# Mutations in an antibody Fv against an archaeal DUF167 protein

The starting design is an antibody Fv modelled against a DUF167 domain-containing protein from Archaea. All structures and binding changes described here come from computation, not experiment. Numbering is sequential along each chain.

Target: MILRYQVEVEFHKDYVRVEGDKIFVGLKSRPERGEANMELIKKLAKYFGVSSSQVKIVSGWKSRTKIVEIGSEEEKV

Starting design: VH: EVQLVESGGGLVQPGGSLRLSCAASGFTFSRAWMNWVRQAPGKGLEWVGQILTKYVDYTTHYAESVKGRFTISRDDSKNSLYLQMNSLKTEDTAVYYCARDLLGPRNLIDYWGQGTTVTVSS VL: DIVMTQTPLSLSVTPGQPASISCKSSQSLRLIFGSNYLNWVLQKPGQSPQRLIYEASKRYSGVPDRFSGSGSGTDFTLKISRVEAEDVGVYYCMQSKFPVTFGQGTKLEIK

Computed backbone of the complex, before any changes:
């Protein structure tokens, strides 16, 4: 299954807070898009207990407000 | 296949204590948020509490009816979930289910164990 | 806490006929992207609960397509298009906006 989230990024912080389908994330990286997006994907993967390949930024790559999809494949195990 | 097996239920007097266990298999236990849900005789389902993963410091949450009396813990090396119940009351009499949360923050409780029965009676 | 109210509490259905169960929440369960914090669970006689529907309308894998969920906000419905003998049990709606709460249950019986 695939679940969609709106993600709000804050820099120079370290946290994840989920409110429904909205996520607030503090990233330690500087706001350089490549590094921050990689940290975001890894942090969400750990938080949700999924692999990084199951976390996809689908819009807002250059924005502090992003749309992210998170999938799970454990439904049948 | 996903399996959850509860144990440790029994008869206990009001004010007593009991510890329930849940053995998990068929999934990556350490990545799952885990729940306890209970069902009093002839009644509906009531969420008891949850425990999150190591990545969020094993944070726990409890229903108001059990807060301060019940403690949820887990041992990821043993694929085991626990419920310590103290200061038991007759209204705690129920079948207790161990339940898996598929994608944590959405609280999608998707797999349930067979349950273990707790009877609190004088 | 969000109160979940199911109607009816008991339902007796002739095999092959449809069934409909209503669930109402005391607060909106609607999410930003139009999905809802509403799930359906079945407890067959003598068994533990089992998953049916998530996000109001999505079937879990292995759930027959005769089960369908609908609704948004505060009003939700579970429908069974043609009731079979194995559908007997108690149906619970479950809201997953924290903390989790359940409806009272609807007992489905065969006439």
């Amino acid at each position: 299954m695939i679940l969609r989230y709106q993600v709000e990024v804050e820099f120079h912080k370290d946290y994840v807070r989920v409110e429904g389908d909205k996520i607030f994330v503090g990233l330690k990286s500087r706001p350089e898009r490549g590094e921050a997006n990689m940290e975001l994907i890894k942090k969400l993967a750990k938080y949700f207990g999924v692999s990084s390949s199951q976390v996809k930024i689908v819009s807002g790559w250059k924005s502090r407000t992003k749309i992210v999809e998170i999938g799970s494949e454990e439904e049948k195990v | 296949e996903v399996q959850l097996v509860e144990s440790g239920g029994g008869l206990v007097q009001p004010g007593g204590s009991l510890r329930l266990s849940c053995a998990a298999s068929g999934f990556t236990f350490s990545r799952a948020w885990m729940n306890w849900v209970r069902q009093a005789p002839g009644k509906g389902l009531e969420w008891v509490g949850q425990i999150l993963t190591k990545y969020v410091d094993y944070t726990t949450h409890y229903a108001e009816s059990v807060k301060g009396r019940f403690t949820i813990s887990r041992d990821d090396s043993k694929n085991s979930l626990y419920l310590q119940m103290n200061s038991l009351k007759t209204e705690d009499t129920a079948v207790y289910y161990c339940a898996r949360d598929l994608l944590g923050p959405r609280n999608l409780i998707d797999y349930w164990g067979q349950g273990t029965t707790v009877t609190v009676s004088s | 806490d969000i109160v979940m109210t199911q109607t009816p509490l008991s339902l007796s259905v002739t095999p092959g006929q449809p069934a409909s169960i209503s669930c109402k929440s005391s607060q909106s369960l609607r999410l930003i992207f139009g999905s809802n914090y509403l799930n359906w669970v079945l407890q067959k006689p003598g068994q533990s609960p089992q998953r049916l529907i998530y996000e109001a309308s999505k079937r879990y894998s292995g759930v027959p397509d005769r089960f369908s969920g609908s609704g948004s906000g505060t009003d939700f419905t579970l429908k069974i298009s043609r009731v079979e003998a194995e559908d007997v049990g108690v149906y619970y709606c479950m809201q997953s906006k924290f903390p989790v709460t359940f409806g009272q249950g609807t007992k489905l019986e065969i006439k």

CDR-H3 sits centrally, with heavy Leu102, Leu103, Pro105 and Arg106 covering a largely hydrophobic patch that includes target Met1, Leu3, Tyr5, Val18, Tyr47 and Phe48. CDR-H1 and CDR-H2 meet the helix bearing target Tyr47. CDR-L1 lies against target Gly20 and Asp21 and the neighbouring strands.

## Heavy Arg31Ser + light Glu55Val

Heavy Arg31 in CDR-H1 rests against target Gly49, and light Glu55 in CDR-L2 grazes target Leu3. The binder with both mutations should bind far less avidly than the running best, here the starting design. It cannot be placed reliably on the target, so contacts cannot show which mutation is responsible.

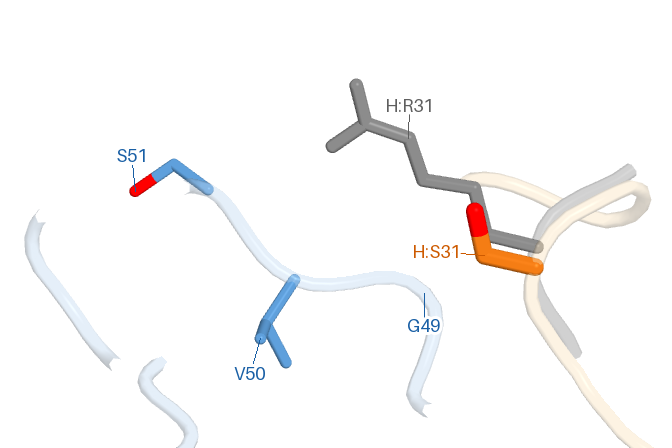
Heavy Arg31Ser, overlaid on the earlier pose near target Gly49, Val50 and Ser51, with the old side chain gray, the new one orange and target residues blue. Here and below, any dashes link polar atoms that lie close in one sampled model; the discussion ignores those that don't recur across predictions.

## Heavy Thr28Ser

Heavy Thr28 in CDR-H1 lightly brushes target Glu74. The mutation is predicted to be roughly affinity-neutral and is not kept. Serine has no persistent contact, while heavy Leu103 gains one with target Phe48. The threonine methyl group probably contributes little.

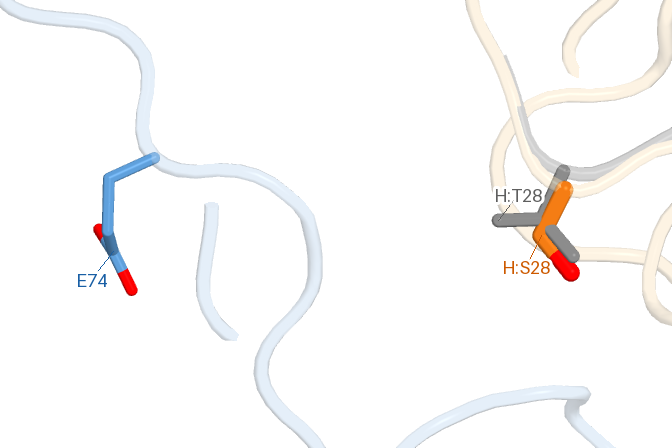
Heavy Thr28Ser beside target Glu74.

## Heavy Leu103Tyr

Heavy Leu103 in CDR-H3 lies against target Met1, Leu3 and Ser72. The modelled complex holds together about as tightly as that of the running best, and leucine stays. Tyrosine meets target Met1, Glu74 and Val77 in a shifted pose. Other binder residues also reach target Val77, but hydrogen bonds to target Tyr5 and Gly20 disappear, so gains and losses may cancel.

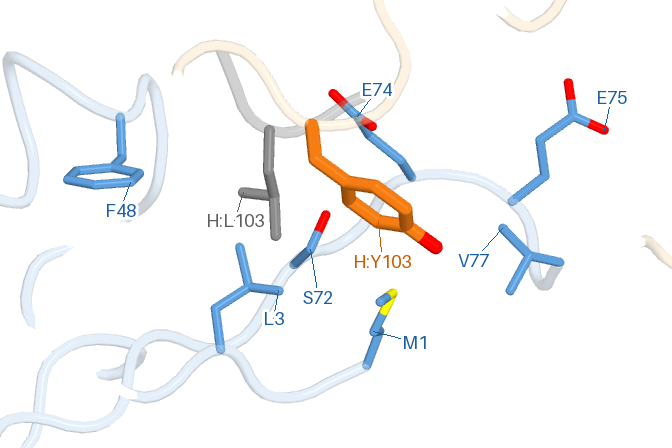
Heavy Leu103Tyr among target Met1, Leu3, Ser72, Glu74 and Val77.

## Heavy Leu103Ile + light Ile32Tyr

Heavy Leu103 touches target Met1, Leu3 and Ser72. Light Ile32 in CDR-L1 touches target Asp21 and Lys22, and its backbone hydrogen-bonds to that aspartate. This candidate's affinity is estimated to be higher than that of the running best, and both mutations carry forward.

Heavy Ile103 adds target Phe48 to the leucine's contacts. Light Tyr32 keeps the backbone bond and both leans on and hydrogen-bonds to target Gln6, although heavy Arg106 loses its packing against target Tyr5. Either a closer hydrophobic fit or the added polar contact could explain the gain.

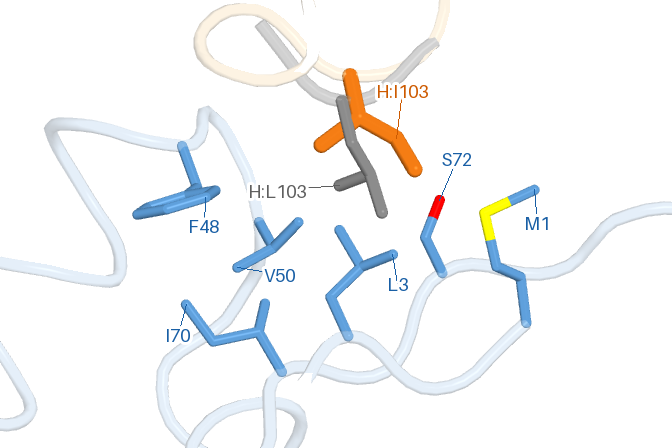
Heavy Leu103Ile among target Met1, Leu3, Phe48 and Ser72.

## Heavy Asn107Ile

Heavy Asn107 in CDR-H3 makes no lasting contact with the target. Predicted affinity after the mutation stands below that of the running best, so asparagine stays. Isoleucine is equally unengaged, and heavy Arg106 even gains contacts with target Arg4 and Tyr5. The contacts do not explain the loss; asparagine may support the loop's shape.

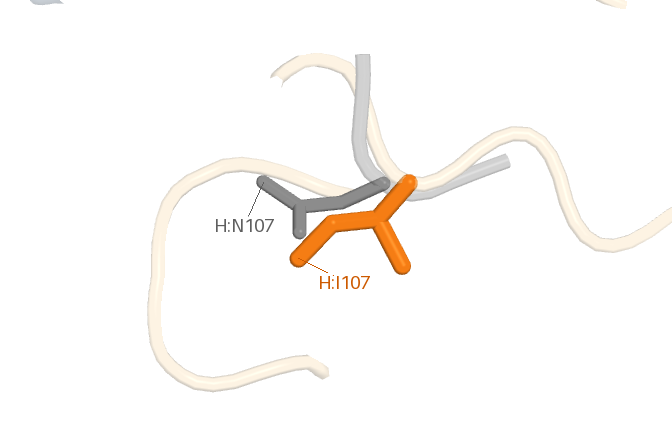
Heavy Asn107Ile, with no target residue near enough to draw.

## Heavy Trp33Tyr + light Phe33His

Heavy Trp33 in CDR-H1 rests on target Tyr47. Light Phe33 in CDR-L1 nestles among target Arg4, Tyr5, Gln6, Asp21 and Ile67. If we introduce both mutations, we expect much looser binding, and neither is kept. No reliable binding mode emerges. Smaller, more polar histidine may fill the phenylalanine's site poorly, but its effect is not isolated.

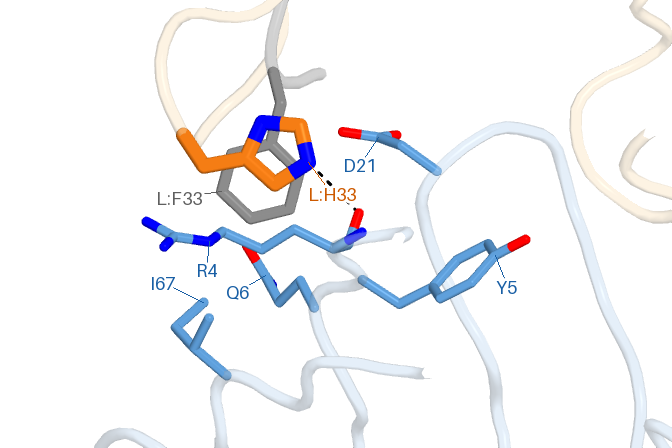
Light Phe33His among target Arg4, Tyr5, Gln6, Asp21 and Ile67.

## Heavy Trp33Tyr + light Tyr37Trp

Heavy Trp33 contacts target Tyr47, and light Tyr37 in CDR-L1 contacts target Gly20. The binder with this pair should bind less avidly than the running best and is set aside. Heavy Tyr33 hydrogen-bonds to the backbone of target Tyr47, and light Trp37 covers target Gly20 and Asp21. Contacts form with target Glu74 and Val77, but heavy Ile103 leaves target Phe48. Reduced packing against the helix may outweigh the additions.

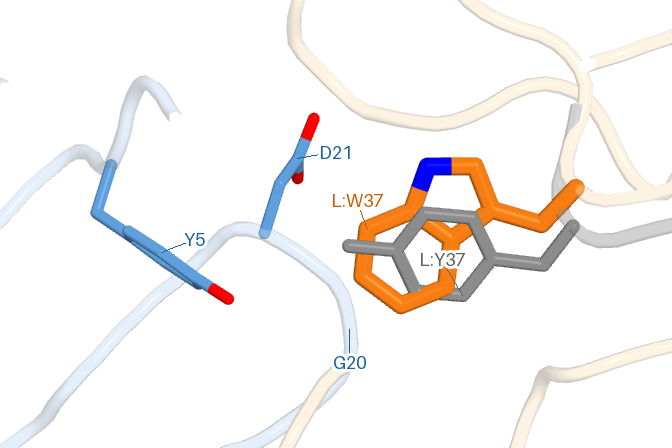
Light Tyr37Trp beside target Tyr5, Gly20 and Asp21.

## Heavy Leu52Lys

Heavy Leu52 in CDR-H2 does not consistently touch the target. The mutation is computed to be affinity-enhancing and joins the running best. Lysine forms no lasting contact either, leaving the gain unexplained by contacts. A charged side chain may suit this position better if it faces solvent.

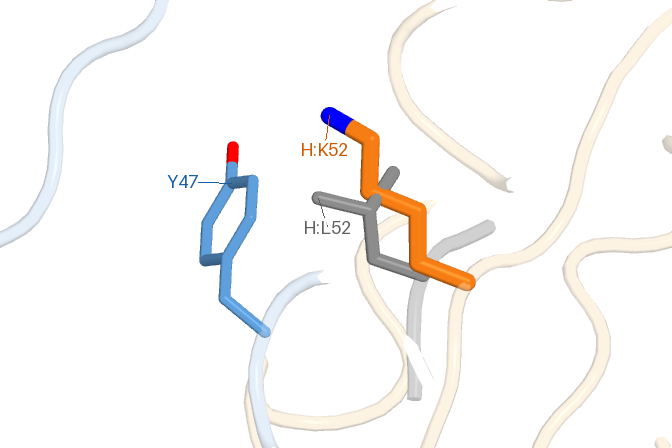
Heavy Leu52Lys near target Tyr47.

## Heavy Gly104Ala + heavy Arg106Ser

In CDR-H3, heavy Gly104 skims target Phe48 and heavy Arg106 lies along target Leu3. The modelled complex is far less tight than that of the running best, and the pair is dropped. Alanine only grazes target Tyr47 and Phe48, serine disengages, and contacts elsewhere with target Met1, Gly20 and Tyr47 are lost. The added methyl may distort the loop, or serine may be too short to replace arginine.

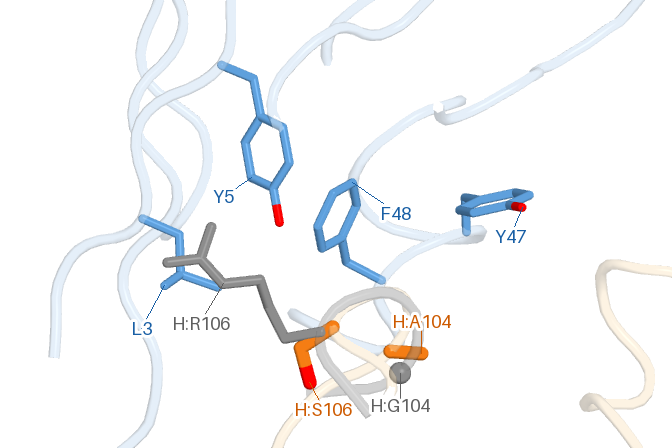
Heavy Gly104Ala + heavy Arg106Ser near target Leu3, Tyr5, Tyr47 and Phe48.

## Heavy Arg106His + light Leu31Gly

Heavy Arg106 touches target Leu3, and light Leu31 in CDR-L1 covers target Gly20 and Asp21. Affinity is estimated to be much lower than that of the running best, which is unchanged. Histidine still reaches target Leu3, but glycine scarcely meets target Asp21, and light Tyr37 moves its hydrogen bond from target Gly20 to Asp21. Lost leucine packing and a more flexible loop are plausible causes, though histidine may also contribute.

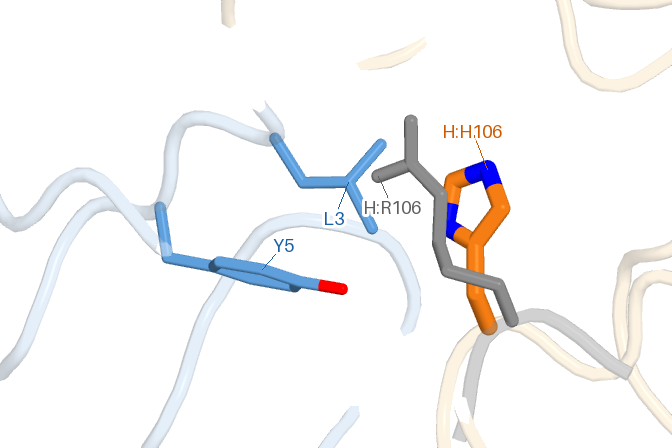
Heavy Arg106His beside target Leu3 and Tyr5.

## Heavy Ile103Phe + light Tyr32Ile

Heavy Ile103 sits against target Leu3 and Phe48, while light Tyr32 engages target Gln6, Asp21 and Lys22. Predicted affinity stands far below that of the running best, so neither mutation is retained. Phenylalanine additionally reaches target Ile70, Gly71 and Ser72, while light Ile32 gives up target Gln6. That loss may matter, as may strain from the ring, although tyrosine at heavy position 103 is tolerated in a shifted pose.

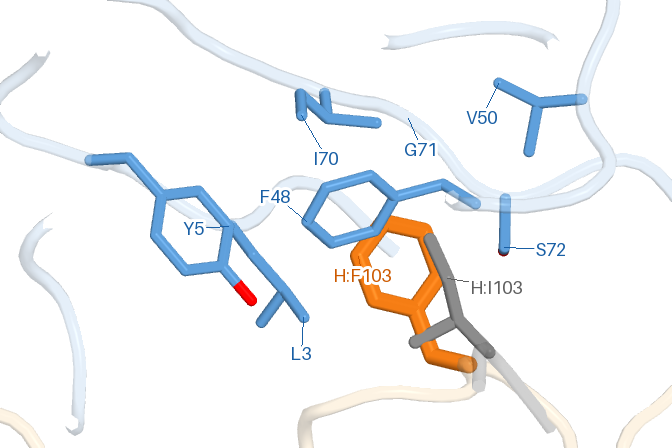
Heavy Ile103Phe among target Leu3, Phe48, Ile70, Gly71 and Ser72.

## Light Arg30Leu + light Tyr37Leu

In CDR-L1, light Arg30 has no regular target partner, while light Tyr37 touches target Gly20 and hydrogen-bonds to its backbone. If we introduce both leucines, we expect tighter binding, and this candidate becomes the running best. Neither leucine holds a target contact. Heavy Ile103 gains target Met1 as heavy Leu108 loosens from it, and light Tyr32 loses its packing against target Gln6. The bond to target Gly20 appears dispensable, but the contacts give no clear reason for the gain.

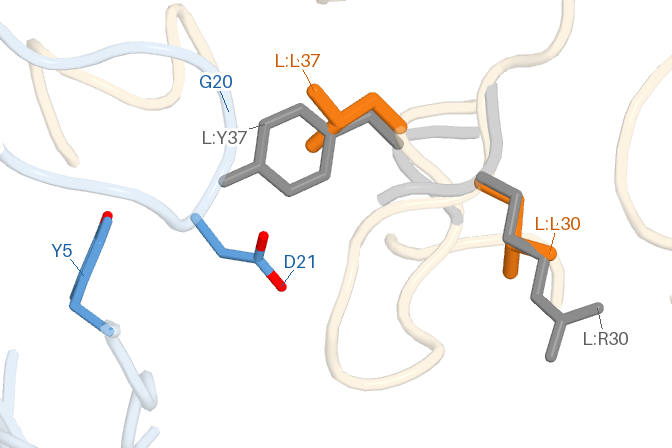
Light Arg30Leu + light Tyr37Leu with target Tyr5, Gly20 and Asp21.

## Heavy Ile109Phe + light Tyr32Leu

Heavy Ile109 in CDR-H3 lacks a stable target contact, while light Tyr32 rests on target Lys22 and bonds through its backbone to target Asp21. This candidate should bind less avidly than the running best and is not kept. Phenylalanine remains unengaged, and leucine keeps the backbone bond but trades target Lys22 for Gln6. Despite gains elsewhere, the heavy chain loses some packing against target Met1, Val18 and Tyr47, suggesting a disturbed central fit.

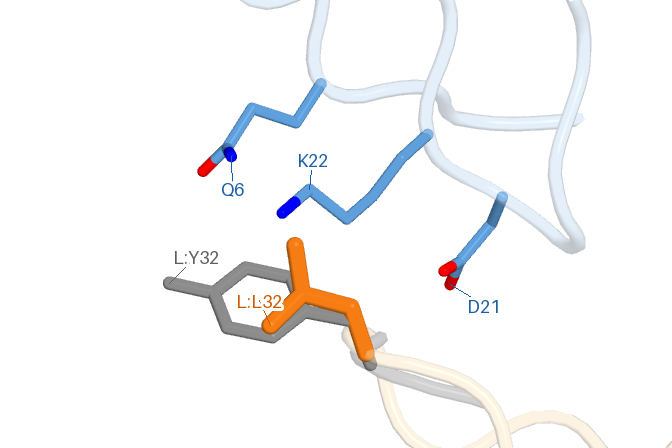
Light Tyr32Leu beside target Gln6, Asp21 and Lys22.

## Heavy Leu108Ile

Heavy Leu108 in CDR-H3 only just reaches target Met1. The mutation is predicted to be about affinity-neutral, and leucine stays. Isoleucine drops that contact, heavy Ile103 leaves target Met1 and Ser72, and heavy Tyr55 leaves target Tyr47. These particular contacts may carry little weight.

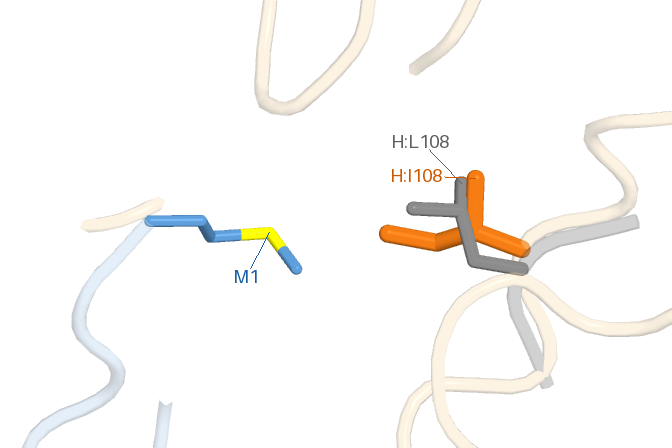
Heavy Leu108Ile near target Met1.

## Heavy Asp57Gly + heavy Asn107Ile

Neither heavy Asp57 in CDR-H2 nor heavy Asn107 in CDR-H3 persistently touches the target. Computed affinity stands below that of the running best, and the pair is discarded. The new residues are also unengaged, and added contacts elsewhere with target Met1 and Gln6 do not explain the decline. Heavy Asn107Ile is unfavorable alone and may account for it.

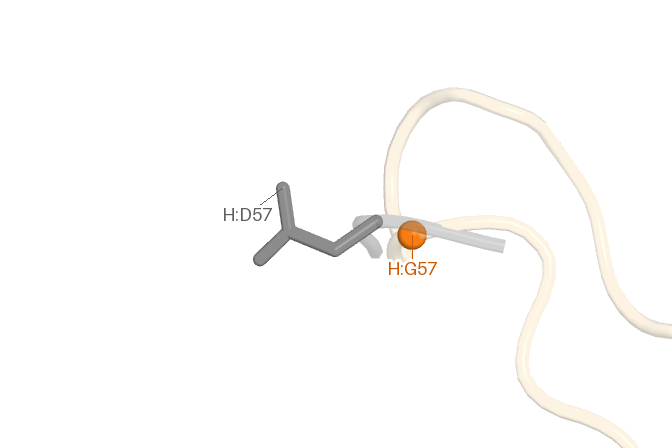
Heavy Asp57Gly, with no target residue near enough to draw.

## Heavy Leu52Lys + Leu103Ile with light Arg30Leu + Ile32Tyr + Tyr37Leu

The overall best design carries these five mutations. It is predicted to bind far better than the starting design, with a confidently modelled interface.

Final design: VH: EVQLVESGGGLVQPGGSLRLSCAASGFTFSRAWMNWVRQAPGKGLEWVGQIKTKYVDYTTHYAESVKGRFTISRDDSKNSLYLQMNSLKTEDTAVYYCARDLIGPRNLIDYWGQGTTVTVSS VL: DIVMTQTPLSLSVTPGQPASISCKSSQSLLLYFGSNLLNWVLQKPGQSPQRLIYEASKRYSGVPDRFSGSGSGTDFTLKISRVEAEDVGVYYCMQSKFPVTFGQGTKLEIK

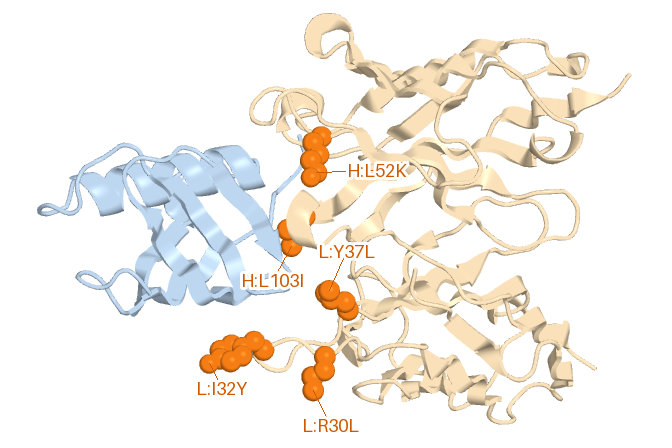
The whole final complex, with the target pale blue, the binder pale orange and side chains that differ from the start as orange spheres.

## What this target wants from a binder

The predictions favor hydrophobic coverage of target Met1, Leu3, Val18, Tyr47 and Phe48, supplied by heavy Leu102, Ile103 and Pro105, with the long heavy Arg106 reaching target Leu3 and Tyr5. Heavy Trp33, Tyr55 and Val56 present aromatic and aliphatic surfaces to target Tyr47. Around target Asp21, the favored arrangement is aliphatic light Leu31 followed by aromatic light Tyr32 and Phe33, whose backbones hydrogen-bond to the aspartate. Outside the direct contacts, the predictions favor heavy Lys52, heavy Asn107 and, as a pair, light Leu30 and Leu37.

They disfavor isoleucine at heavy position 107. They also caution against shrinking heavy Arg31, Trp33 or Arg106 or light Leu31, Tyr32 or Phe33, and against enlarging heavy Gly104, although that evidence comes only from paired mutations. Extra bulk and added contacts do not by themselves ensure better predicted binding.